# A nanobody against a streptococcal bacteriocin immunity protein

The surface this nanobody starts out covering lies near the C-terminus of a Streptococcus bacteriocin immunity protein: a patch of hydrophobic side chains with basic residues along its edge. The structures and binding outcomes below are all computer predictions, not measurements.

Target: MNKECHSLYRQIQLSYGNAGIRENEELSQMLLTASNQLIRSENVSLVAARLNRQLDLYLASHALKLPQAMLVLKQKLQVEAQNYRVAKVPSVMLTLFGFGKK

Starting nanobody: QVQLVESGGGSVQAGGSLRLSCAASGSFSSVYVMGWFRQAPGKEREGVAALIKVNGSTYYANSVKGRFTVSLDNAKNTVYLQMNSLKPEDTALYYCAAFLFVDDSSGDVTIKPYWGQGTQVTVSA

Here is the predicted structure of the unmutated complex.
Amino acid sequence: MNKECHSLYRQIQLSYGNAGIRENEELSQMLLTASNQLIRSENVSLVAARLNRQLDLYLASHALKLPQAMLVLKQKLQVEAQNYRVAKVPSVMLTLFGFGKK
Amino acid sequence: QVQLVESGGGSVQAGGSLRLSCAASGSFSSVYVMGWFRQAPGKEREGVAALIKVNGSTYYANSVKGRFTVSLDNAKNTVYLQMNSLKPEDTALYYCAAFLFVDDSSGDVTIKPYWGQGTQVTVSA
Repeated sequence: MNKECHSLYRQIQLSYGNAGIRENEELSQMLLTASNQLIRSENVSLVAARLNRQLDLYLASHALKLPQAMLVLKQKLQVEAQNYRVAKVPSVMLTLFGFGKK
Repeated sequence: QVQLVESGGGSVQAGGSLRLSCAASGSFSSVYVMGWFRQAPGKEREGVAALIKVNGSTYYANSVKGRFTVSLDNAKNTVYLQMNSLKPEDTALYYCAAFLFVDDSSGDVTIKPYWGQGTQVTVSA
């Protein structure tokens, strides 16, 4: 597991270590799924983007409330989601703008 | 949702300059890419310039590199296209576009476009 994968994985494990989160079936399942995706794919920015989106949906359905233990993870996910968006730029420039055609 | 209003089009002689403006309103913080497109009569719409909002990186069609500059004024939510050394082949209807990252129901991320009305640029020989 590369350095960035290890960092996100550790933050997910720290969040899962909180009893309130473990007892929350929805949040604990999201974290378990993300951990498995990291181990299997090592695609940090994609896994972070997916988990960040799932937490956004959770916030929308729970009056914009997220357990305090999840706020540090959410901040890290937002950074990695931005990295994912930046990594898609070459594909987006080609498909939307036609930049990169010969 | 984002609303886009272009201005600054007009007629100019070859070698001249124009500056297009695109005022954005609505969910501007959600914008992933701002860009300019153009369409000449009888031709397909083509990308001209793009700006990645998160880091400010810019990209250009080969035909306009070195002559056109896209920029963003965050305080005014306004994107500009500075067009220098204009050529008759730059004559077109110019569109501002905003692309927003949106989630779909399958858990994937998609990009939704919003378009301005267009502003005409005419370059005479």

Numbering runs sequentially along each chain, not by an antibody scheme. Every substitution is in the binder, and each variant is built on and compared with the reference, meaning the best design so far.

## CDR contacts around the hydrophobic patch

The first variant is Val33Ala/Asn55Thr/Leu100Ala. Val33 in CDR1 rests against target Met93 and Phe97, Asn55 in CDR2 grazes target Val86, and Leu100 in CDR3 has no consistent partner. This variant is predicted to bind less avidly than the reference. It has no reliable pose. Trimming Val33 could leave a gap over the patch, but any of the three may be responsible.

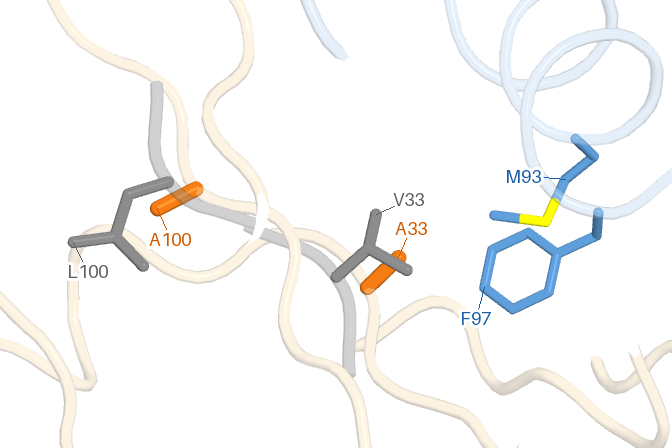
Val33Ala and Leu100Ala with target Met93 and Phe97, showing old side chains in gray, new ones in orange and target residues in blue. In every panel, a dashed line is a polar contact in that particular model; the description keeps to bonds found in a majority of the models.

Tyr32His/Phe99Ser/Phe101Leu replaces three aromatics. Tyr32 in CDR1 touches target Arg85 and Val92 and hydrogen-bonds to the Arg85 backbone. In CDR3, Phe99 meets target Leu96 and Phe97, and Phe101 meets target Arg85 and Lys88. The combination is expected to impair binding. The complex cannot be placed with confidence, plausibly because so much nonpolar surface goes at once.

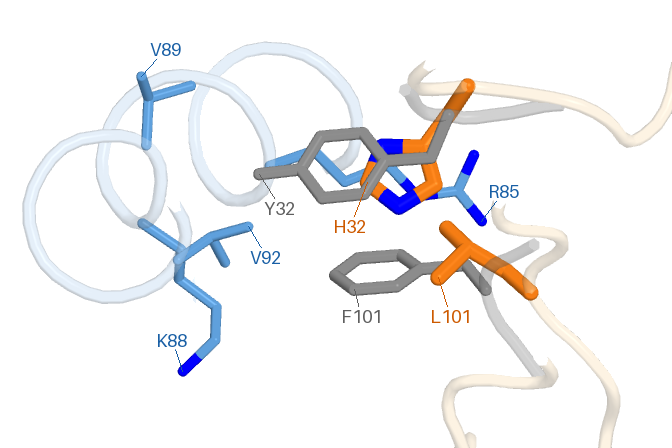
Tyr32His and Phe101Leu overlaid on the earlier pose, with target Arg85, Lys88, Val89 and Val92.

Asn55Ser shortens the CDR2 residue that grazes target Val86. If it is introduced here, binding is predicted to weaken. No dependable pose emerges, and losing such a marginal contact does not explain the result.

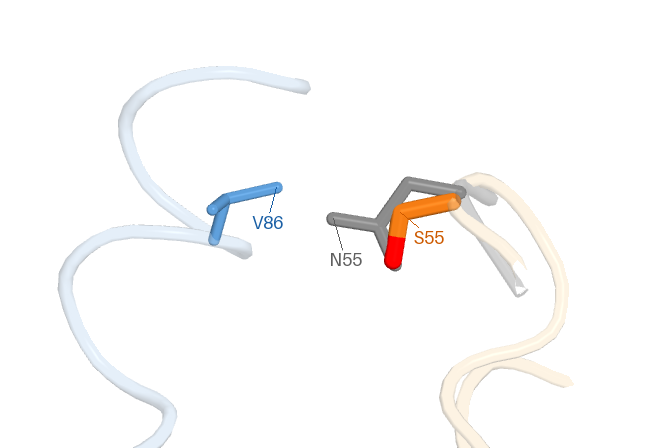
Asn55Ser overlaid on the earlier pose, with target Val86.

Tyr59Thr changes a CDR2 ring that lies across target Val89, Met93 and Phe99. Swapping it in is expected to leave the nanobody a weaker binder. The binding geometry becomes uncertain, and threonine is presumably too short to cover the same hydrophobic surface.

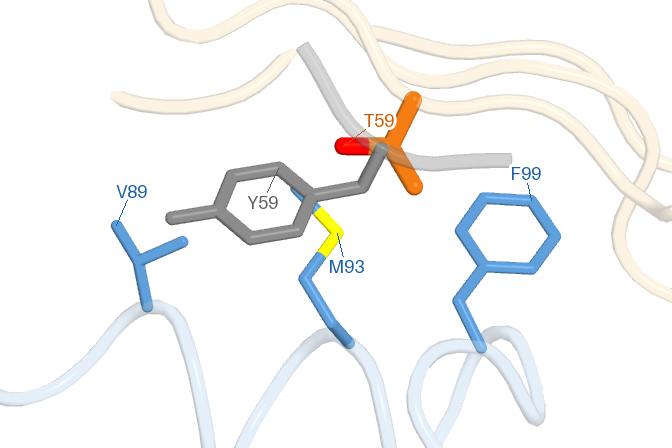
Tyr59Thr with target Val89, Met93 and Phe99.

Ile52Thr, also in CDR2, alters a side chain that touches target Val89. Predicted engagement of the target intensifies, and this variant becomes the reference. Thr52 keeps the Val89 contact, while binder Val54 gains a backbone hydrogen bond to target Gln82 and a contact with target Val86. The smaller residue may let the loop settle closer.

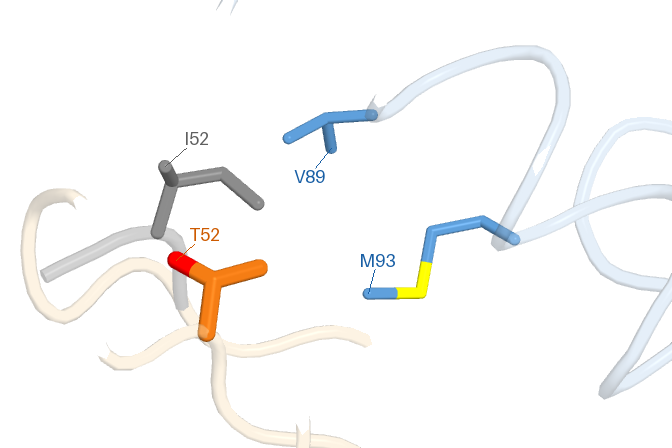
Ile52Thr with target Val89 and Met93.

## The core of the patch and its basic rim

Ala50Gly/Asp103Glu/Ile111Val spans CDR2 and CDR3. Ala50 sits against target Met93 and Phe97, Asp103 forms a salt bridge with target Arg53, and Ile111 skims target Lys88, Val92 and Leu96. This variant is expected to bind less avidly than the reference. Gly50 only brushes the patch, Glu103 pairs with target Arg85 instead, and Val111 stays marginal. Binder Val54 also loses its bond to target Gln82. Looser core packing may contribute, though no substitution is isolated.

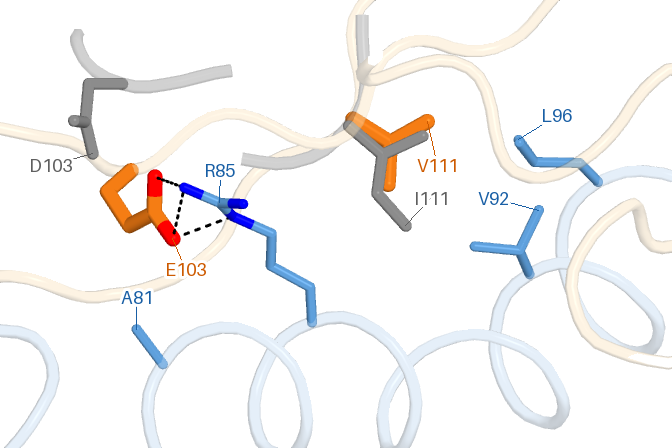
Asp103Glu and Ile111Val with target Ala81, Arg85, Val92 and Leu96, the old binder overlaid on the new pose.

Ile111Leu reshapes that same CDR3 side chain, lightly in touch with target Lys88, Val92 and Leu96. It makes no real difference to predicted binding, so the reference keeps isoleucine. Leu111 still only skims Val92 and Leu96. Elsewhere CDR3 gains contacts with target Tyr84 and loses a salt bridge to target Arg50, changes that may cancel out.

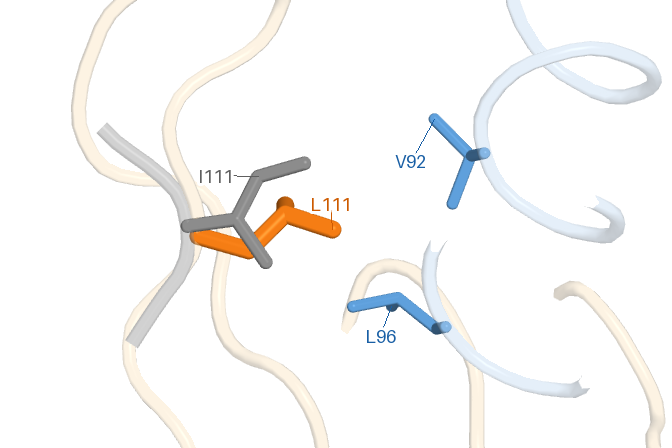
Ile111Leu with target Val92 and Leu96, the old binder overlaid on the new pose.

Val54Thr adds a hydroxyl to a CDR2 residue that contacts target Gln82, Arg85 and Val86 and bonds to Gln82 through its backbone. If it is introduced, binding is predicted to stay about the same, and the reference stands. The pose shifts, leaving Thr54 with only faint contacts and binder Tyr32 without its bonds to the target backbone. In apparent compensation, binder Phe101 reaches target Val89 and Val92, and binder Asp103 pairs with target Arg85.

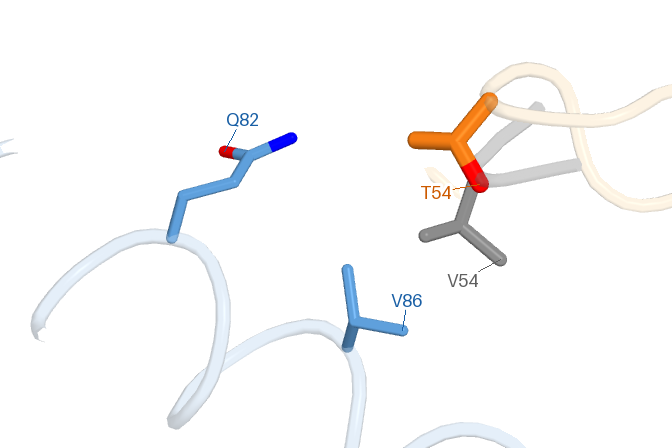
Val54Thr with target Gln82 and Val86, the old binder overlaid on the new pose.

Gly35Phe/Val54Trp/Phe99Glu touches all three CDRs. Gly35 lies just within reach of target Phe97, Val54 sits by target Gln82, Arg85 and Val86, and binder Phe99 covers target Leu96 and Phe97. Swapping these in is expected to leave a much weaker binder. No convincing pose results. The new rings may cause crowding, and a carboxylate is a poor partner for leucine and phenylalanine.

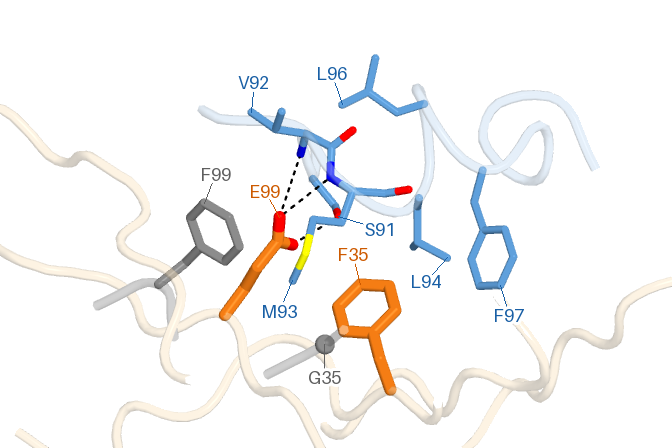
Phe99Glu and Gly35Phe with target Val92, Met93, Leu96 and Phe97.

Val33Phe/Ala50Trp/Ile111Phe installs three aromatics. Val33 and Ala50 both press against target Met93 and Phe97, while Ile111 skims target Lys88, Val92 and Leu96. Predicted engagement wanes sharply. The complex has no trustworthy geometry, perhaps because positions already in close contact have no room for rings.

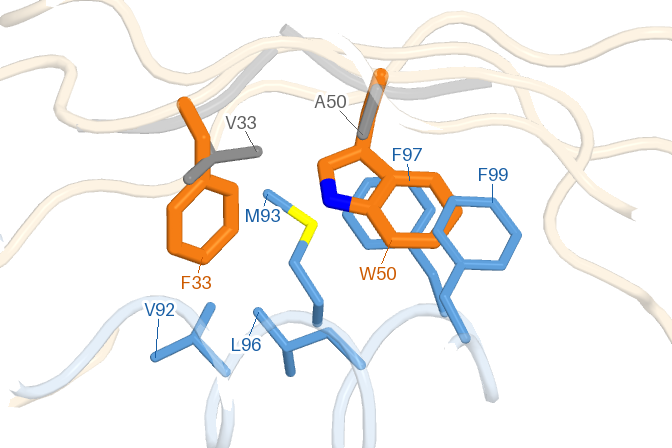
Ala50Trp and Val33Phe overlaid on the earlier pose, with target Met93, Leu96, Phe97 and Phe99.

Phe101Val removes a CDR3 ring lying against target Tyr84, Arg85 and Lys88. The variant is predicted to bind less avidly than the reference. Val101 retains only a glancing contact with Arg85, suggesting that it lacks the reach to meet the tyrosine and the long nonpolar stems of the basic residues.

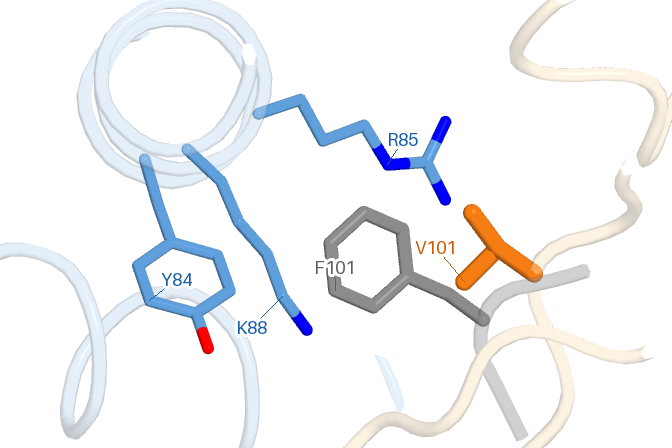
Phe101Val with target Tyr84, Arg85 and Lys88.

Val109Glu puts a charge on a CDR3 residue that grazes target Arg50. It leaves modelled binding much as it is and is not carried forward. Glu109 does form a salt bridge with target Arg85, but an exposed ion pair may only just repay the cost of shedding water.

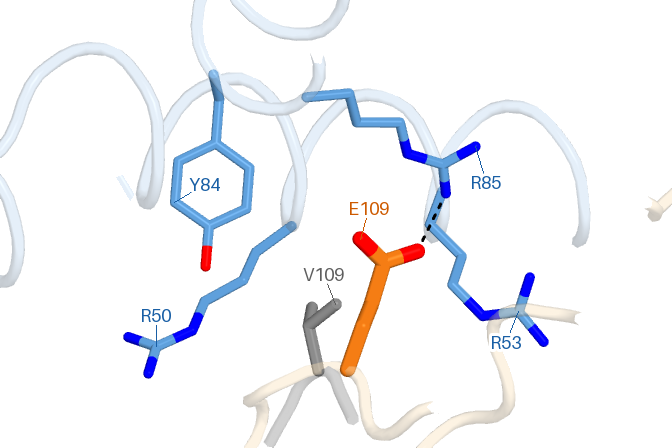
Val109Glu with target Arg50, Arg53, Tyr84 and Arg85.

Gly35Asn/Ala50Thr/Val109Asp adds three polar groups. Gly35 lies near target Phe97, Ala50 contacts target Met93 and Phe97, and Val109 grazes target Arg50. If these are introduced, binding is predicted to weaken greatly. The pose is left unresolved. Extra bulk and polarity beside Phe97 are a plausible cause, although Asp109 cannot be excluded.

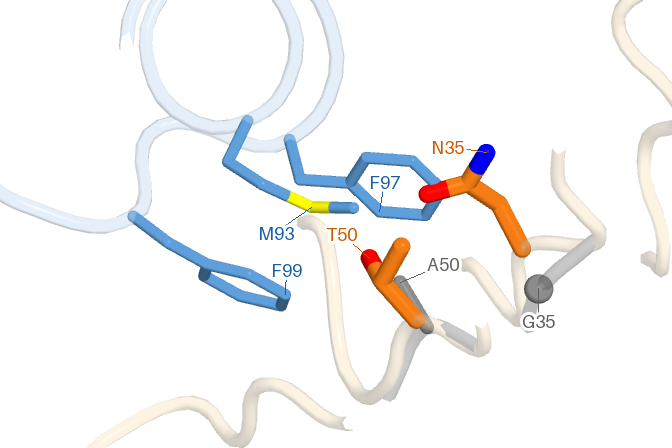
Ala50Thr and Gly35Asn overlaid on the earlier pose, with target Met93, Phe97 and Phe99.

Ile111Phe now appears alone, at the position skimming target Lys88, Val92 and Leu96. Swapping it in should leave a binder of about equal predicted strength, so the reference is unchanged. Phe111 makes fuller contact with Val92 and Leu96, perhaps offset by binder Phe101 losing target Lys88. This tolerance points to positions 33 and 50 as the likelier trouble in Val33Phe/Ala50Trp/Ile111Phe.

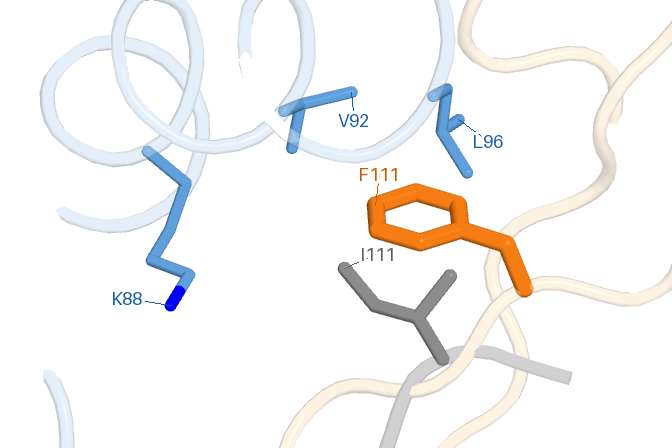
Ile111Phe with target Lys88, Val92 and Leu96.

## CDR1 and the tip of CDR2

In Tyr32Phe/Val33Thr/Val54Ile, the old Tyr32 hydrogen-bonds to the backbone of target Arg85 and Val89 and touches both, along with Val92. Val33 contacts target Met93 and Phe97, and Val54 contacts target Gln82, Arg85 and Val86. Predicted engagement wanes. No pose is well supported. Phenylalanine cannot make the hydroxyl's bonds, and threonine brings polarity to the patch, but their effects cannot be separated from that of Ile54.

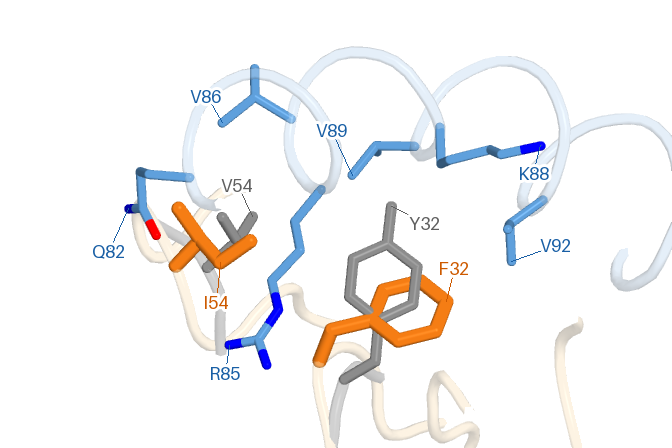
Val54Ile and Tyr32Phe with target Gln82, Arg85, Val86, Val89 and Val92.

Asn55Ser returns, this time on the reference carrying Thr52, where Asn55 has no consistent target contact. The variant is predicted to bind far more avidly and becomes the reference. The pose shifts, and Ser55 meets target Gln78. Binder Tyr32 gives up its bonds to target Arg85 and Val89 and moves against Gln78 and Met93, while framework Gly47 forms a backbone-to-backbone hydrogen bond with target Phe97. The same substitution is unfavorable alongside Ile52, so the two smaller CDR2 residues seem to permit this pose together.

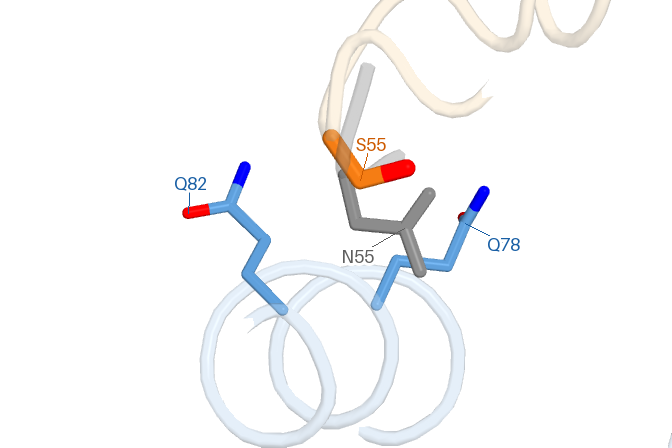
Asn55Ser with target Gln78 and Gln82, the old binder overlaid on the new pose.

## The aromatic contacts and CDR3

Tyr32Phe/Phe99Tyr/Asp103Ser comes next. Tyr32 now touches target Gln78, Val92 and Met93, binder Phe99 covers target Leu96 and Phe97, and Asp103 grazes target Gln68. The combination is predicted to improve binding, and it becomes the reference. Phe32 keeps its predecessor's contacts and adds Leu96. Tyr99 keeps its packing and hydrogen-bonds to the Leu96 backbone, while Ser103 remains peripheral. In this pose a hydroxyl seems dispensable at 32 and useful at 99, though neither change is tested alone.

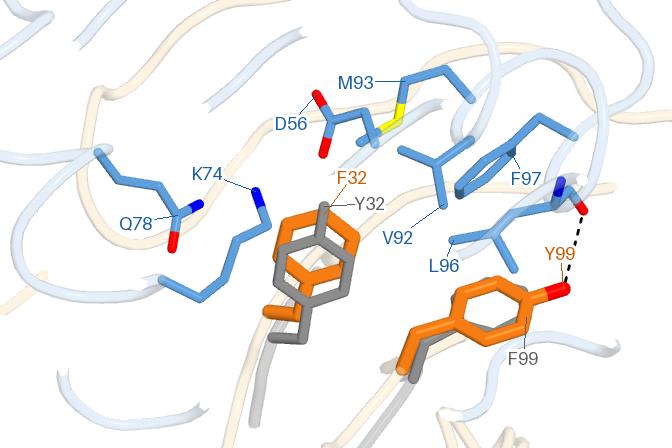
Tyr32Phe and Phe99Tyr with target Gln78, Val92, Met93, Leu96 and Phe97.

Asp104Leu replaces a CDR3 residue that forms a salt bridge with target Lys65. If it is introduced, binding is predicted to weaken. Leu104 still touches the lysine but cannot pair with its charge. Binder Thr110 also loses its hydrogen bond to Lys65 and bonds to the target Leu64 backbone instead. The aspartate may help hold this stretch of the loop in place.

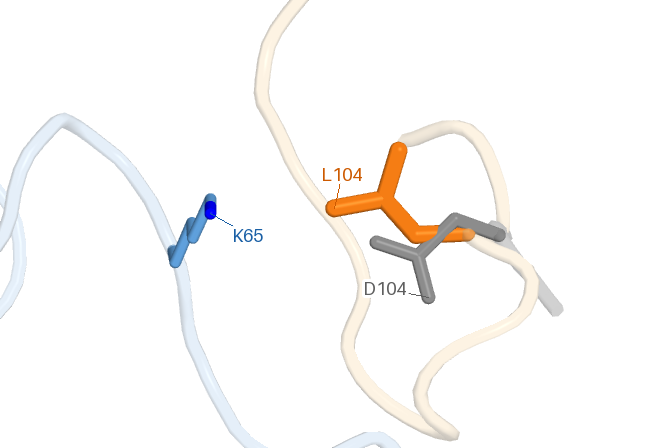
Asp104Leu with target Lys65.

## What this target wants from a binder

The best design overall carries Tyr32Phe/Ile52Thr/Asn55Ser/Phe99Tyr/Asp103Ser. It has a confidently modelled interface and is predicted to bind far better than the starting nanobody.

Final nanobody: QVQLVESGGGSVQAGGSLRLSCAASGSFSSVFVMGWFRQAPGKEREGVAALTKVSGSTYYANSVKGRFTVSLDNAKNTVYLQMNSLKPEDTALYYCAAYLFVSDSSGDVTIKPYWGQGTQVTVSA

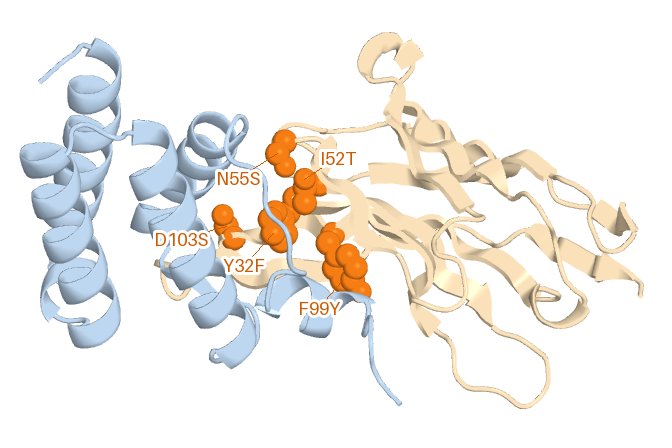
The final complex, with the target in pale blue, the binder in pale orange and side chains that differ from the start as orange spheres.

The predictions favor close hydrophobic cover of target Met93, Leu96, Phe97 and Phe99. The binder supplies it with aromatics at 32, 37, 59 and 99 around compact Val33 and Ala50, with hydrogen bonds from the Gly47 backbone and the Tyr99 hydroxyl to the target backbone securing the edge of the patch. In CDR2, the favored arrangement is small, polar Thr52 and Ser55 together.

The final pose also uses CDR3 as an extra strand, with the backbones of binder Gly107, Val109 and Ile111 bonding to target Gln68, Leu66 and Leu64. Here the predictions favor an acidic residue at 104 opposite target Lys65. Binder Phe101, whose ring matters in the earlier pose, now lies against target Leu59 and Leu71.

What they disfavor is shortening binder Tyr59 or Phe101, or making Asp104 hydrophobic. Bulk or polarity at 33, 35 and 50, and serine or glutamate at 99, also look risky, although that evidence comes only from combined substitutions. Positions 109 and 111 tolerate the single changes tried, but only the earlier pose supports that, so it should not be assumed for the final one.